The nanobody covered a largely helical surface of the ProP expression regulator. Its CDR3 loop reached a patch mixing charged and nonpolar side chains, while CDR1, CDR2 and part of the framework lay along a neighboring helix and loop.

Target sequence: MQSVPHPENQNQQPETDNSLKNKEAHQLIEDLSARSDKDIMGHEAVRILRLLWPEIFRVSSPRPLKIGIDKDILATGLIPDRLLKIGLRCFTRLDQYLEATRTGRARIGLDGQSDGRVRLDEAVNADLMLYSRWCRQNPPRAFIGQLKLVKTTPENS

Starting binder: QVKLEESGGGSVQTGGSLRLTCAASGRTSSIEVVGWFRQAPGKEREFVSGISWSSGITGYADSVKGRFTISRDNAKNTVDLQMNSLKPEDTAIYYCAALVYDGDDPYTGYSTYWGQGTQVTVSS

Predicted starting complex, target first:
């Protein structure tokens, strides 16, 4: 009986877009695994997630993730836990992600199906994060998020 | 990790004033923002006011701007909400919430901690 074929033993086919993305993801995993956490940029770990699950980890129009998607991802064995944590933290902190985290919005699971909805307390958390950043930037624009705020000068007693 | 306790609630007549205090204890050095929220009977919890822990920049919902003032005392780990010109529609349970950086949240690393609330009742 023939053993499982090696890639070098298979007929060469033109590489598909998914095959090229999988090769890039594996290369990034190798490269980043050799670095300490301080030498890994968050967007590099997000790129692995985007290559492996492009419909789930959309940066330009993110969808809120299923609670527990980190466990679903780890069960695939495709990305080490250390890199997954870095990537998820960076992705869920994106302004676009926080802005998409609105009460009642459907969450997306790893299979692309809806699984759960954003609760009010989760949307408040996202809006407080956006508010904290807005306070540091001092922009003359309206607060983005569910909790529209009017920025004022601090009042001291 | 962070515990919040509201105080200062009570009953007042329309036009009266109350001062609420949110006292933070535990790992308070990681607090980023404190907000006040309220929930009237039969309504969803809504935002009232917020303050940045480090900068002191404040924010208000339109319904309370000009009547309510939020302030902080980082030495005492407190945030106060001075409520003036109170109306019956301000009747609610008032909650404080703190956005805290901690590593326990599996996604962002930020958690929101809530107090148990204090009742404010404004009679006509």
């Amino acid at each position: 009986m023939q053993s499982v074929p090696h890639p070098e033993n298979q007929n060469q086919q033109p590489e598909t877009d998914n095959s090229l993305k999988n090769k890039e993801a594996h290369q990034l995993i190798e490269d980043l695994s050799a670095r300490s956490d301080k030498d890994i940029m968050g967007h590099e770990a997000v790129r692995i997630l985007r290559l492996l699950w492009p419909e789930i980890f959309r940066v330009s129009s993110p969808r809120p993730l299923k609670i527990g998607i980190d466990k679903d991802i780890l069960a695939t064995g495709l990305i080490p836990d250390r890199l997954l944590k870095i990537g998820l933290r960076c992705f869920t902190r994106l302004d676009q992600y926080l802005e998409a985290t609105r009460t009642g919005r459907a969450r997306i699971g790893l299979d692309g199906q809806s699984d759960g909805r954003v609760r009010l307390d989760e949307a408040v958390n996202a809006d407080l994060m956006l508010y904290s950043r807005w306070c540091r930037q001092n922009p003359p624009r309206a607060f983005i998020g569910q909790l529209k705020l009017v920025k004022t000068t601090p009042e001291n007693s | 990790q962070v515990k919040l306790e509201e105080s200062g609630g009570g009953s007042v007549q329309t036009g009266g004033s109350l001062r609420l205090t949110c006292a933070a204890s535990g790992r308070t050095s990681s607090i980023e923002v404190v907000g006040w929220f309220r929930q009237a009977p039969g309504k969803e919890r809504e935002f009232v006011s917020g303050i940045s822990w480090s900068s002191g920049i404040t924010g208000y919902a339109d319904s309370v701007k000009g009547r309510f003032t939020i302030s902080r005392d980082n030495a005492k780990n407190t945030v106060d909400l001075q409520m003036n010109s109170l109306k019956p529609e301000d009747t609610a349970i008032y909650y404080c919430a703190a956005l805290v950086y901690d590593g326990d949240d599996p996604y962002t690393g930020y958690s929101t901690y809530w107090g148990q609330g204090t009742q404010v009742t404004v009679s006509s």

All structures and binding effects here were computed, not measured in a laboratory. Numbering runs sequentially along each chain, without an antibody scheme. Edits always refer to the binder, and the baseline is the best design so far.

## Mutant 1: S52H/P106Y/Y107F

The modeled complex suggested that S52H/P106Y/Y107F tightened binding relative to the starting binder. In CDR2, His52 kept serine's contact with target Cys135 and added a hydrogen bond to Ser132. In CDR3, Tyr106 reached target Asp70, where proline had made no lasting contact. Phe107, lacking a hydroxyl, gave up hydrogen bonds to target Gly68, Ile69 and Asp70 but stayed against Thr92. All three edits entered the baseline.

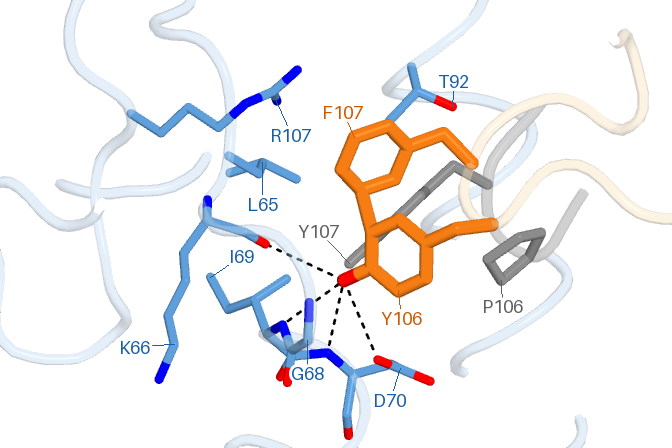
Y107F and P106Y near target Ile69, Asp70 and Thr92, with old side chains gray, new ones orange and target residues blue. Throughout, dashed lines are the polar contacts of just the one model drawn; the text counts only contacts that most of the models share.

## Mutant 2: L99A/Y101V

With L99A/Y101V present, the binder's hold was predicted to loosen sharply. Leu99 had rested on target Leu128 and Met129, and Tyr101 had hydrogen-bonded to Arg89. Smaller side chains may have left these unsupported, but no reliable pose emerged.

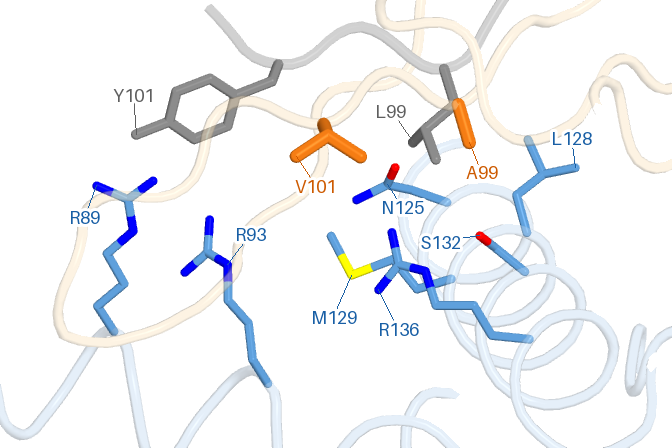
L99A and Y101V near target Arg89, Leu128 and Met129.

## Mutant 3: F107N/Y110S

In this binder, F107N/Y110S greatly reduced predicted binding. Aromatic residues lying against target Thr92 and Met129 became small polar ones that only grazed the surface, probably burying less nonpolar area. Binder Glu32 also lost its salt bridge to target Arg136.

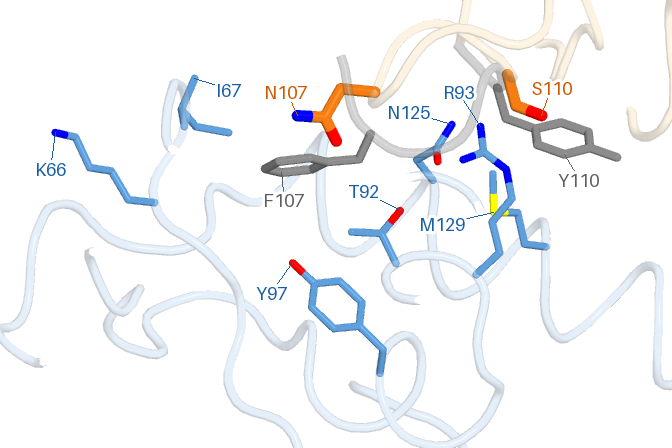
F107N and Y110S near target Ile67, Thr92 and Met129.

## Mutant 4: G59D

In the G59D variant, predicted recognition of the target was better. Gly59 in CDR2 had offered only a backbone hydrogen bond to target Tyr131. As the binder shifted, aspartate leaned on Tyr131, Phe143 and Ile144 and bonded to the Gly145 backbone, plausibly filling unused space. G59D joined the baseline.

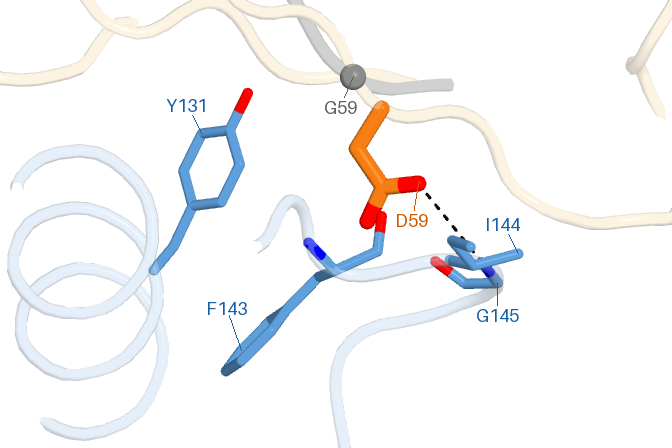
G59D beside target Tyr131, Phe143, Ile144 and Gly145.

## Mutant 5: G50F

Modeling suggested that G50F bound far more loosely than the baseline. The new CDR2 ring touched target Tyr131 and Leu147, but glycine's backbone hydrogen bond to Tyr131 disappeared. Bulk here may have prevented close approach.

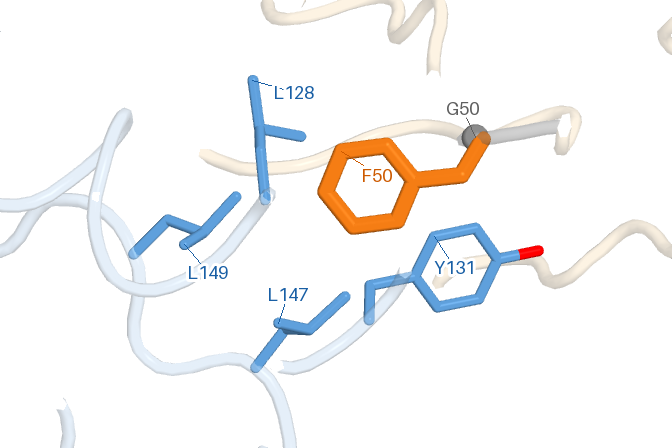
G50F beside target Tyr131 and Leu147.

## Mutant 6: S54E

With S54E present, the binder's hold was expected to stay about the same. Neither residue at this CDR2 position engaged the target steadily, so the added charge apparently had no partner. The baseline kept serine.

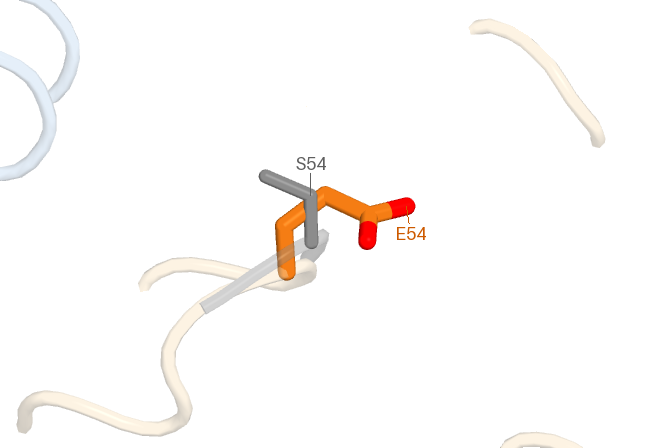
S54E, with no target residue close enough to draw.

## Mutant 7: D59F/L99Y/Y106W

Here, D59F/L99Y/Y106W cut predicted binding steeply. Phe59 lost aspartate's bond to target Gly145, Tyr99 moved from Leu128 and Met129 toward Asp121, and Trp106 left Asp70, Asp81 and Lys85. Together the larger side chains seemingly displaced the binder, whose Glu32 lost its links to target Ser132 and Arg136.

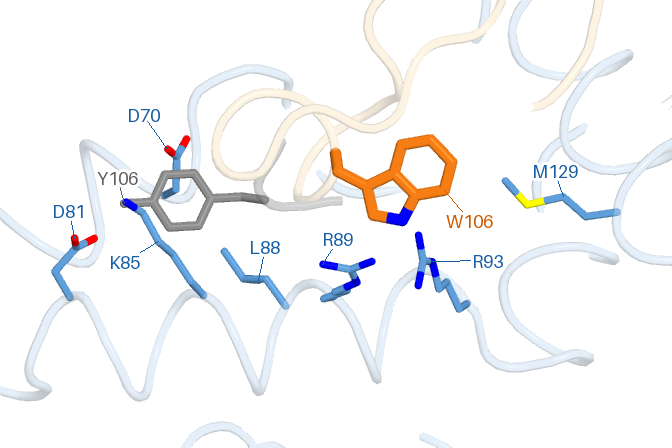
Y106W near target Asp70, Asp81, Lys85 and Arg89.

## Mutant 8: Y101W/Y106E

In the Y101W/Y106E variant, modeled recognition was much poorer. Tyr101 had been marginal, and tryptophan found no stable contact. Glu106 surrendered tyrosine's packing on target Asp70 and Lys85 and its bond to Asp81, perhaps because an acid suited those aspartates poorly.

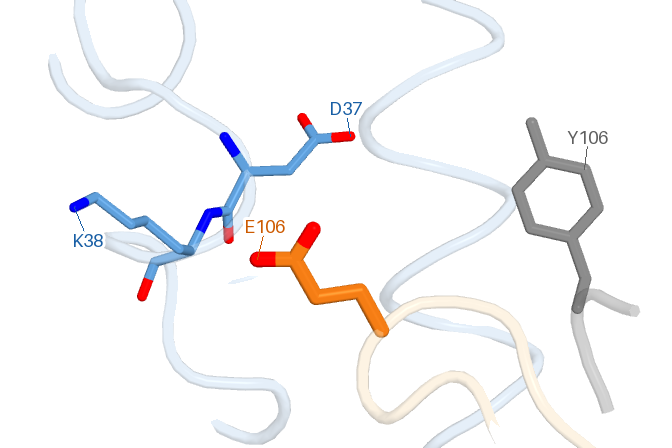
Y106E with target Asp37 and Lys38, the old binder overlaid on the new pose.

## Mutant 9: G103D/D105N

The modeled complex indicated that G103D/D105N tightened binding over the baseline. Gly103 had been idle, and Asp105 had only brushed target Arg89. Now Asp103 formed a salt bridge with that arginine, and both new residues bonded to it through their backbones. Binder Tyr106 gained bonds to the target's Asp81 and Lys85 backbones. Moving the negative charge may have seated CDR3 better, and both edits were carried forward.

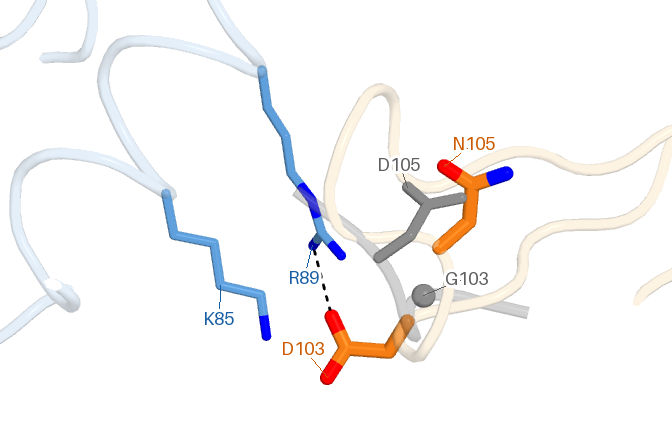
G103D and D105N near target Lys85 and Arg89.

## Mutant 10: I51V/Y106T/Y110T

Given I51V/Y106T/Y110T, the binder's grip was predicted to slacken greatly. Position 51 remained peripheral, and Thr110 still contacted target Asn125 and Met129. The most visible loss was at 106, where threonine seemed too short to replace tyrosine's packing on target Asp70, Asp81, Leu84, Lys85 and Leu88.

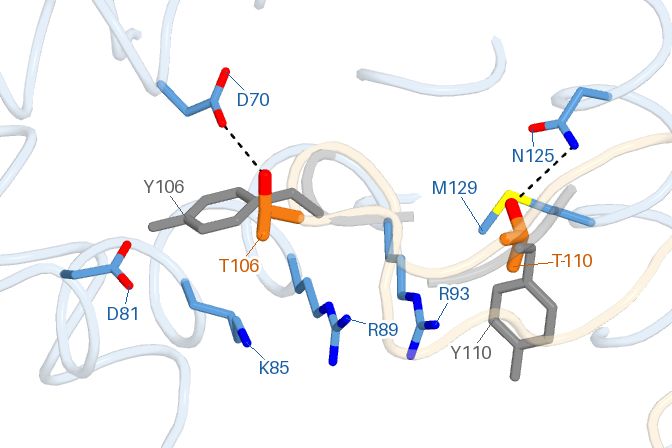
Y106T and Y110T near target Asp70, Asp81, Asn125 and Met129.

## Mutant 11: Y106E

In this binder, Y106E alone reduced computed binding. Tyrosine's packing and hydrogen bonds vanished, and glutamate sat close to the like charge of target Asp70. Both lost contact and repulsion probably contributed.

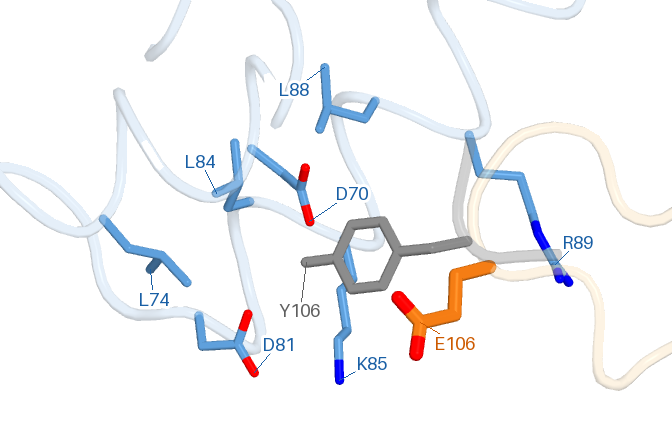
Y106E among target Asp70, Asp81, Leu84 and Leu88.

## Mutant 12: Y106W/G109Q/S111A

In the Y106W/G109Q/S111A variant, predicted recognition was poorer. Gln109 added a hydrogen bond to target Arg93, and position 111 stayed marginal. Trp106 still touched target Asp70 and Leu88 but lacked tyrosine's hydrogen bonds, hinting that an aromatic ring alone was insufficient. Binder residues 103 and 105 also lost their backbone bonds to target Arg89.

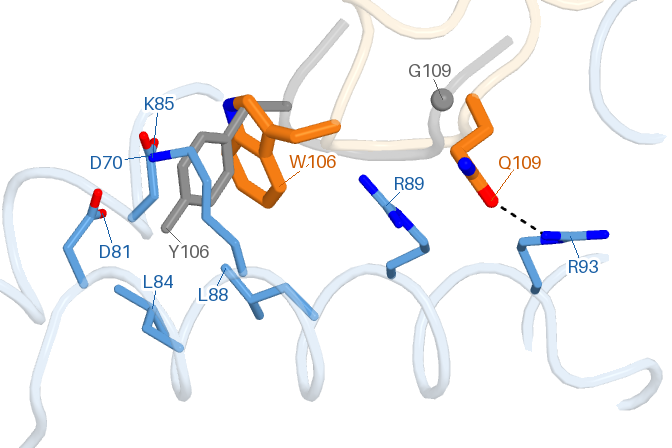
Y106W and G109Q near target Asp70, Leu88, Arg89 and Arg93.

## Mutant 13: Y110L

The model suggested that Y110L loosened binding drastically against the baseline. Tyr110 had covered target Met129 and bonded through its backbone to Asn125, and leucine maintained neither contact. The flat ring may have helped position this end of CDR3.

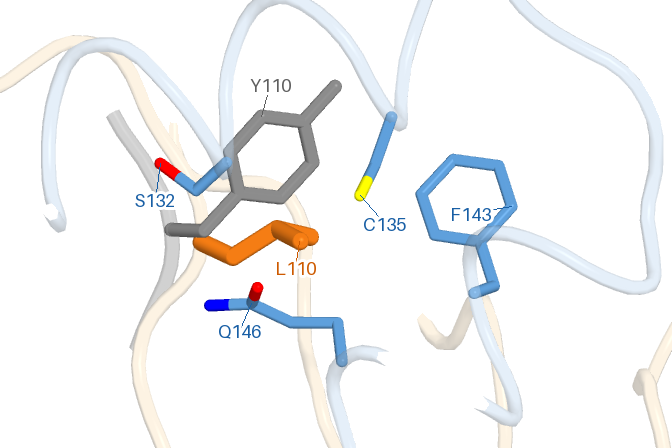
Y110L with target Ser132, Cys135 and Phe143, the old binder overlaid on the new pose.

## Mutant 14: D103Q/T108V/G109I

With D103Q/T108V/G109I in place, the binder's hold was expected to weaken severely. Neutral Gln103 lost the salt bridge to target Arg89, Val108 kept a backbone bond to Arg93 but left Met129, and Ile109 added little. The pose shifted, possibly in part because CDR3 had lost its charged anchor.

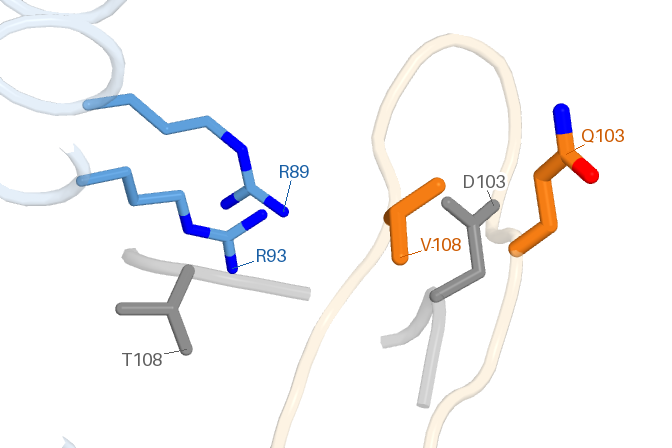
T108V and D103Q with target Arg89 and Arg93, the old binder overlaid on the new pose.

## Mutant 15: D59L/Y101M/N105I

Here, D59L/Y101M/N105I lowered predicted binding. Leu59 extended from target Tyr131 to Leu147 and Leu149, but the binder shifted and Met101 found no lasting partner. Backbone bonds from positions 103 and 105 to target Arg89 disappeared, which may have outweighed the added packing.

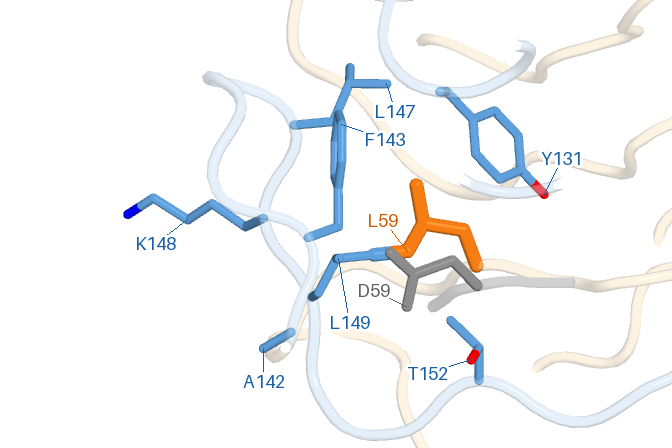
D59L near target Tyr131, Leu147 and Leu149.

## Mutant 16: H52S/N105E/F107Y

In the H52S/N105E/F107Y variant, modeled recognition was essentially intact. Ser52 lost contact with target Ser132, Glu105 retained the backbone bond to Arg89, and Tyr107 recovered hydrogen bonds to Gly68, Ile69 and Asp70. Gains and losses may have balanced, and the baseline was unchanged.

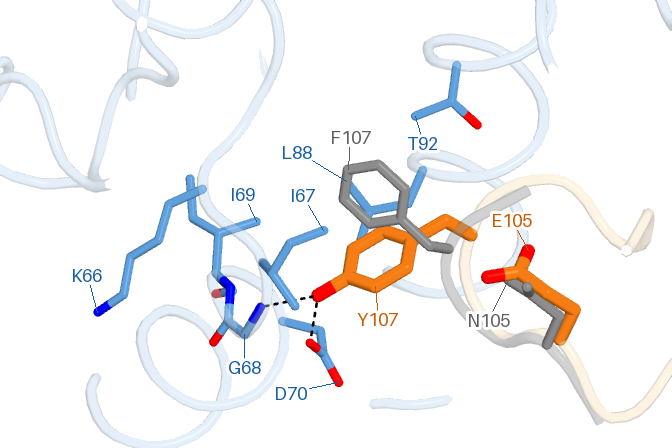
F107Y and N105E, with target Gly68, Ile69, Asp70 and Thr92.

## Mutant 17: V33I/D59Y/Y106K

Modeling suggested that V33I/D59Y/Y106K bound far more weakly than the baseline. Val33 in CDR1 and Asp59 had both touched target Tyr131, so enlarging them may have crowded it, while Lys106 removed a well-connected ring. Without a trustworthy pose, the cause remained uncertain.

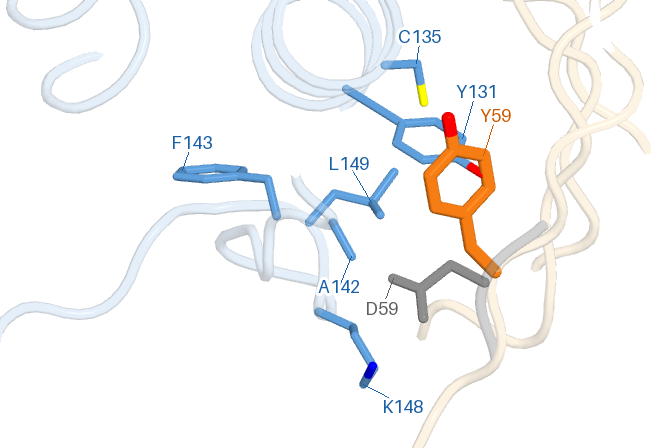
D59Y near target Tyr131 and Phe143, the variant overlaid on the earlier design's pose.

## Mutant 18: N105H

With N105H present, the binder's hold was predicted to loosen. Histidine preserved the backbone bond to target Arg89, but neighboring Tyr106 lost bonds to target Asp81, Lys85 and Arg89. The cost therefore seemed indirect, through the shape of the loop.

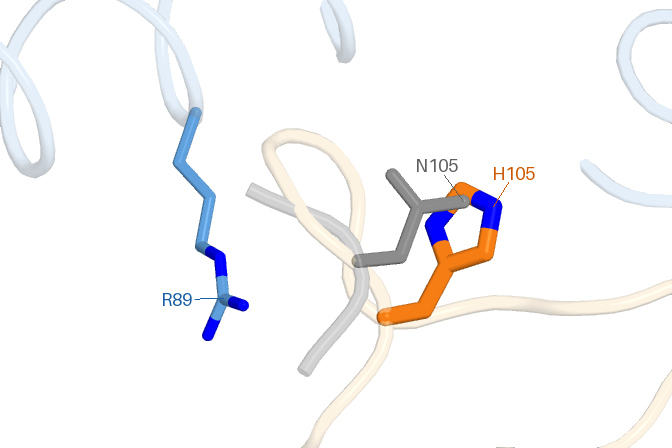
N105H beside target Arg89.

## What the target wants

Mutant 9 was the best design overall, carrying S52H/G59D/G103D/D105N/P106Y/Y107F. It was predicted to bind far better than the starting nanobody, with a confidently modeled interface.

Final binder: QVKLEESGGGSVQTGGSLRLTCAASGRTSSIEVVGWFRQAPGKEREFVSGIHWSSGITDYADSVKGRFTISRDNAKNTVDLQMNSLKPEDTAIYYCAALVYDDDNYFTGYSTYWGQGTQVTVSS

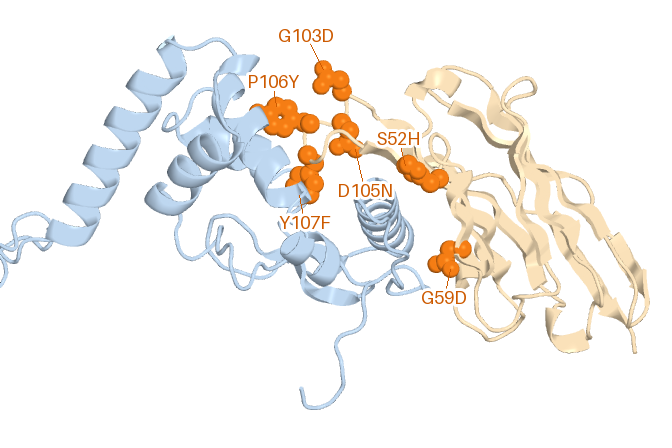
The final complex, with the target pale blue, the binder pale orange and side chains that differ from the start as orange spheres.

In CDR3, the predictions favored tyrosine at 106, combining packing and hydrogen bonds around target Asp81 to Leu88, and tyrosine at 110 over target Met129. With less certainty, because these edits came in groups, they favored Asp103 opposite target Arg89, Leu99 against Leu128 and Met129, and phenylalanine or tyrosine at 107 near Thr92. Asparagine suited 105 better than histidine.

Around target Tyr131, the predictions favored glycine at 50 and aspartate at 59. Glu32 paired with target Arg136, while framework Phe37, Phe47 and Trp114 covered Val124, Leu147 and Leu149, though these binder positions were never varied. Position 54 tolerated an acid without benefit.

The predictions argued against bulk at 50, an acid at 106 near target Asp70, replacing either key tyrosine, and adding nonpolar contact at the expense of established backbone hydrogen bonds.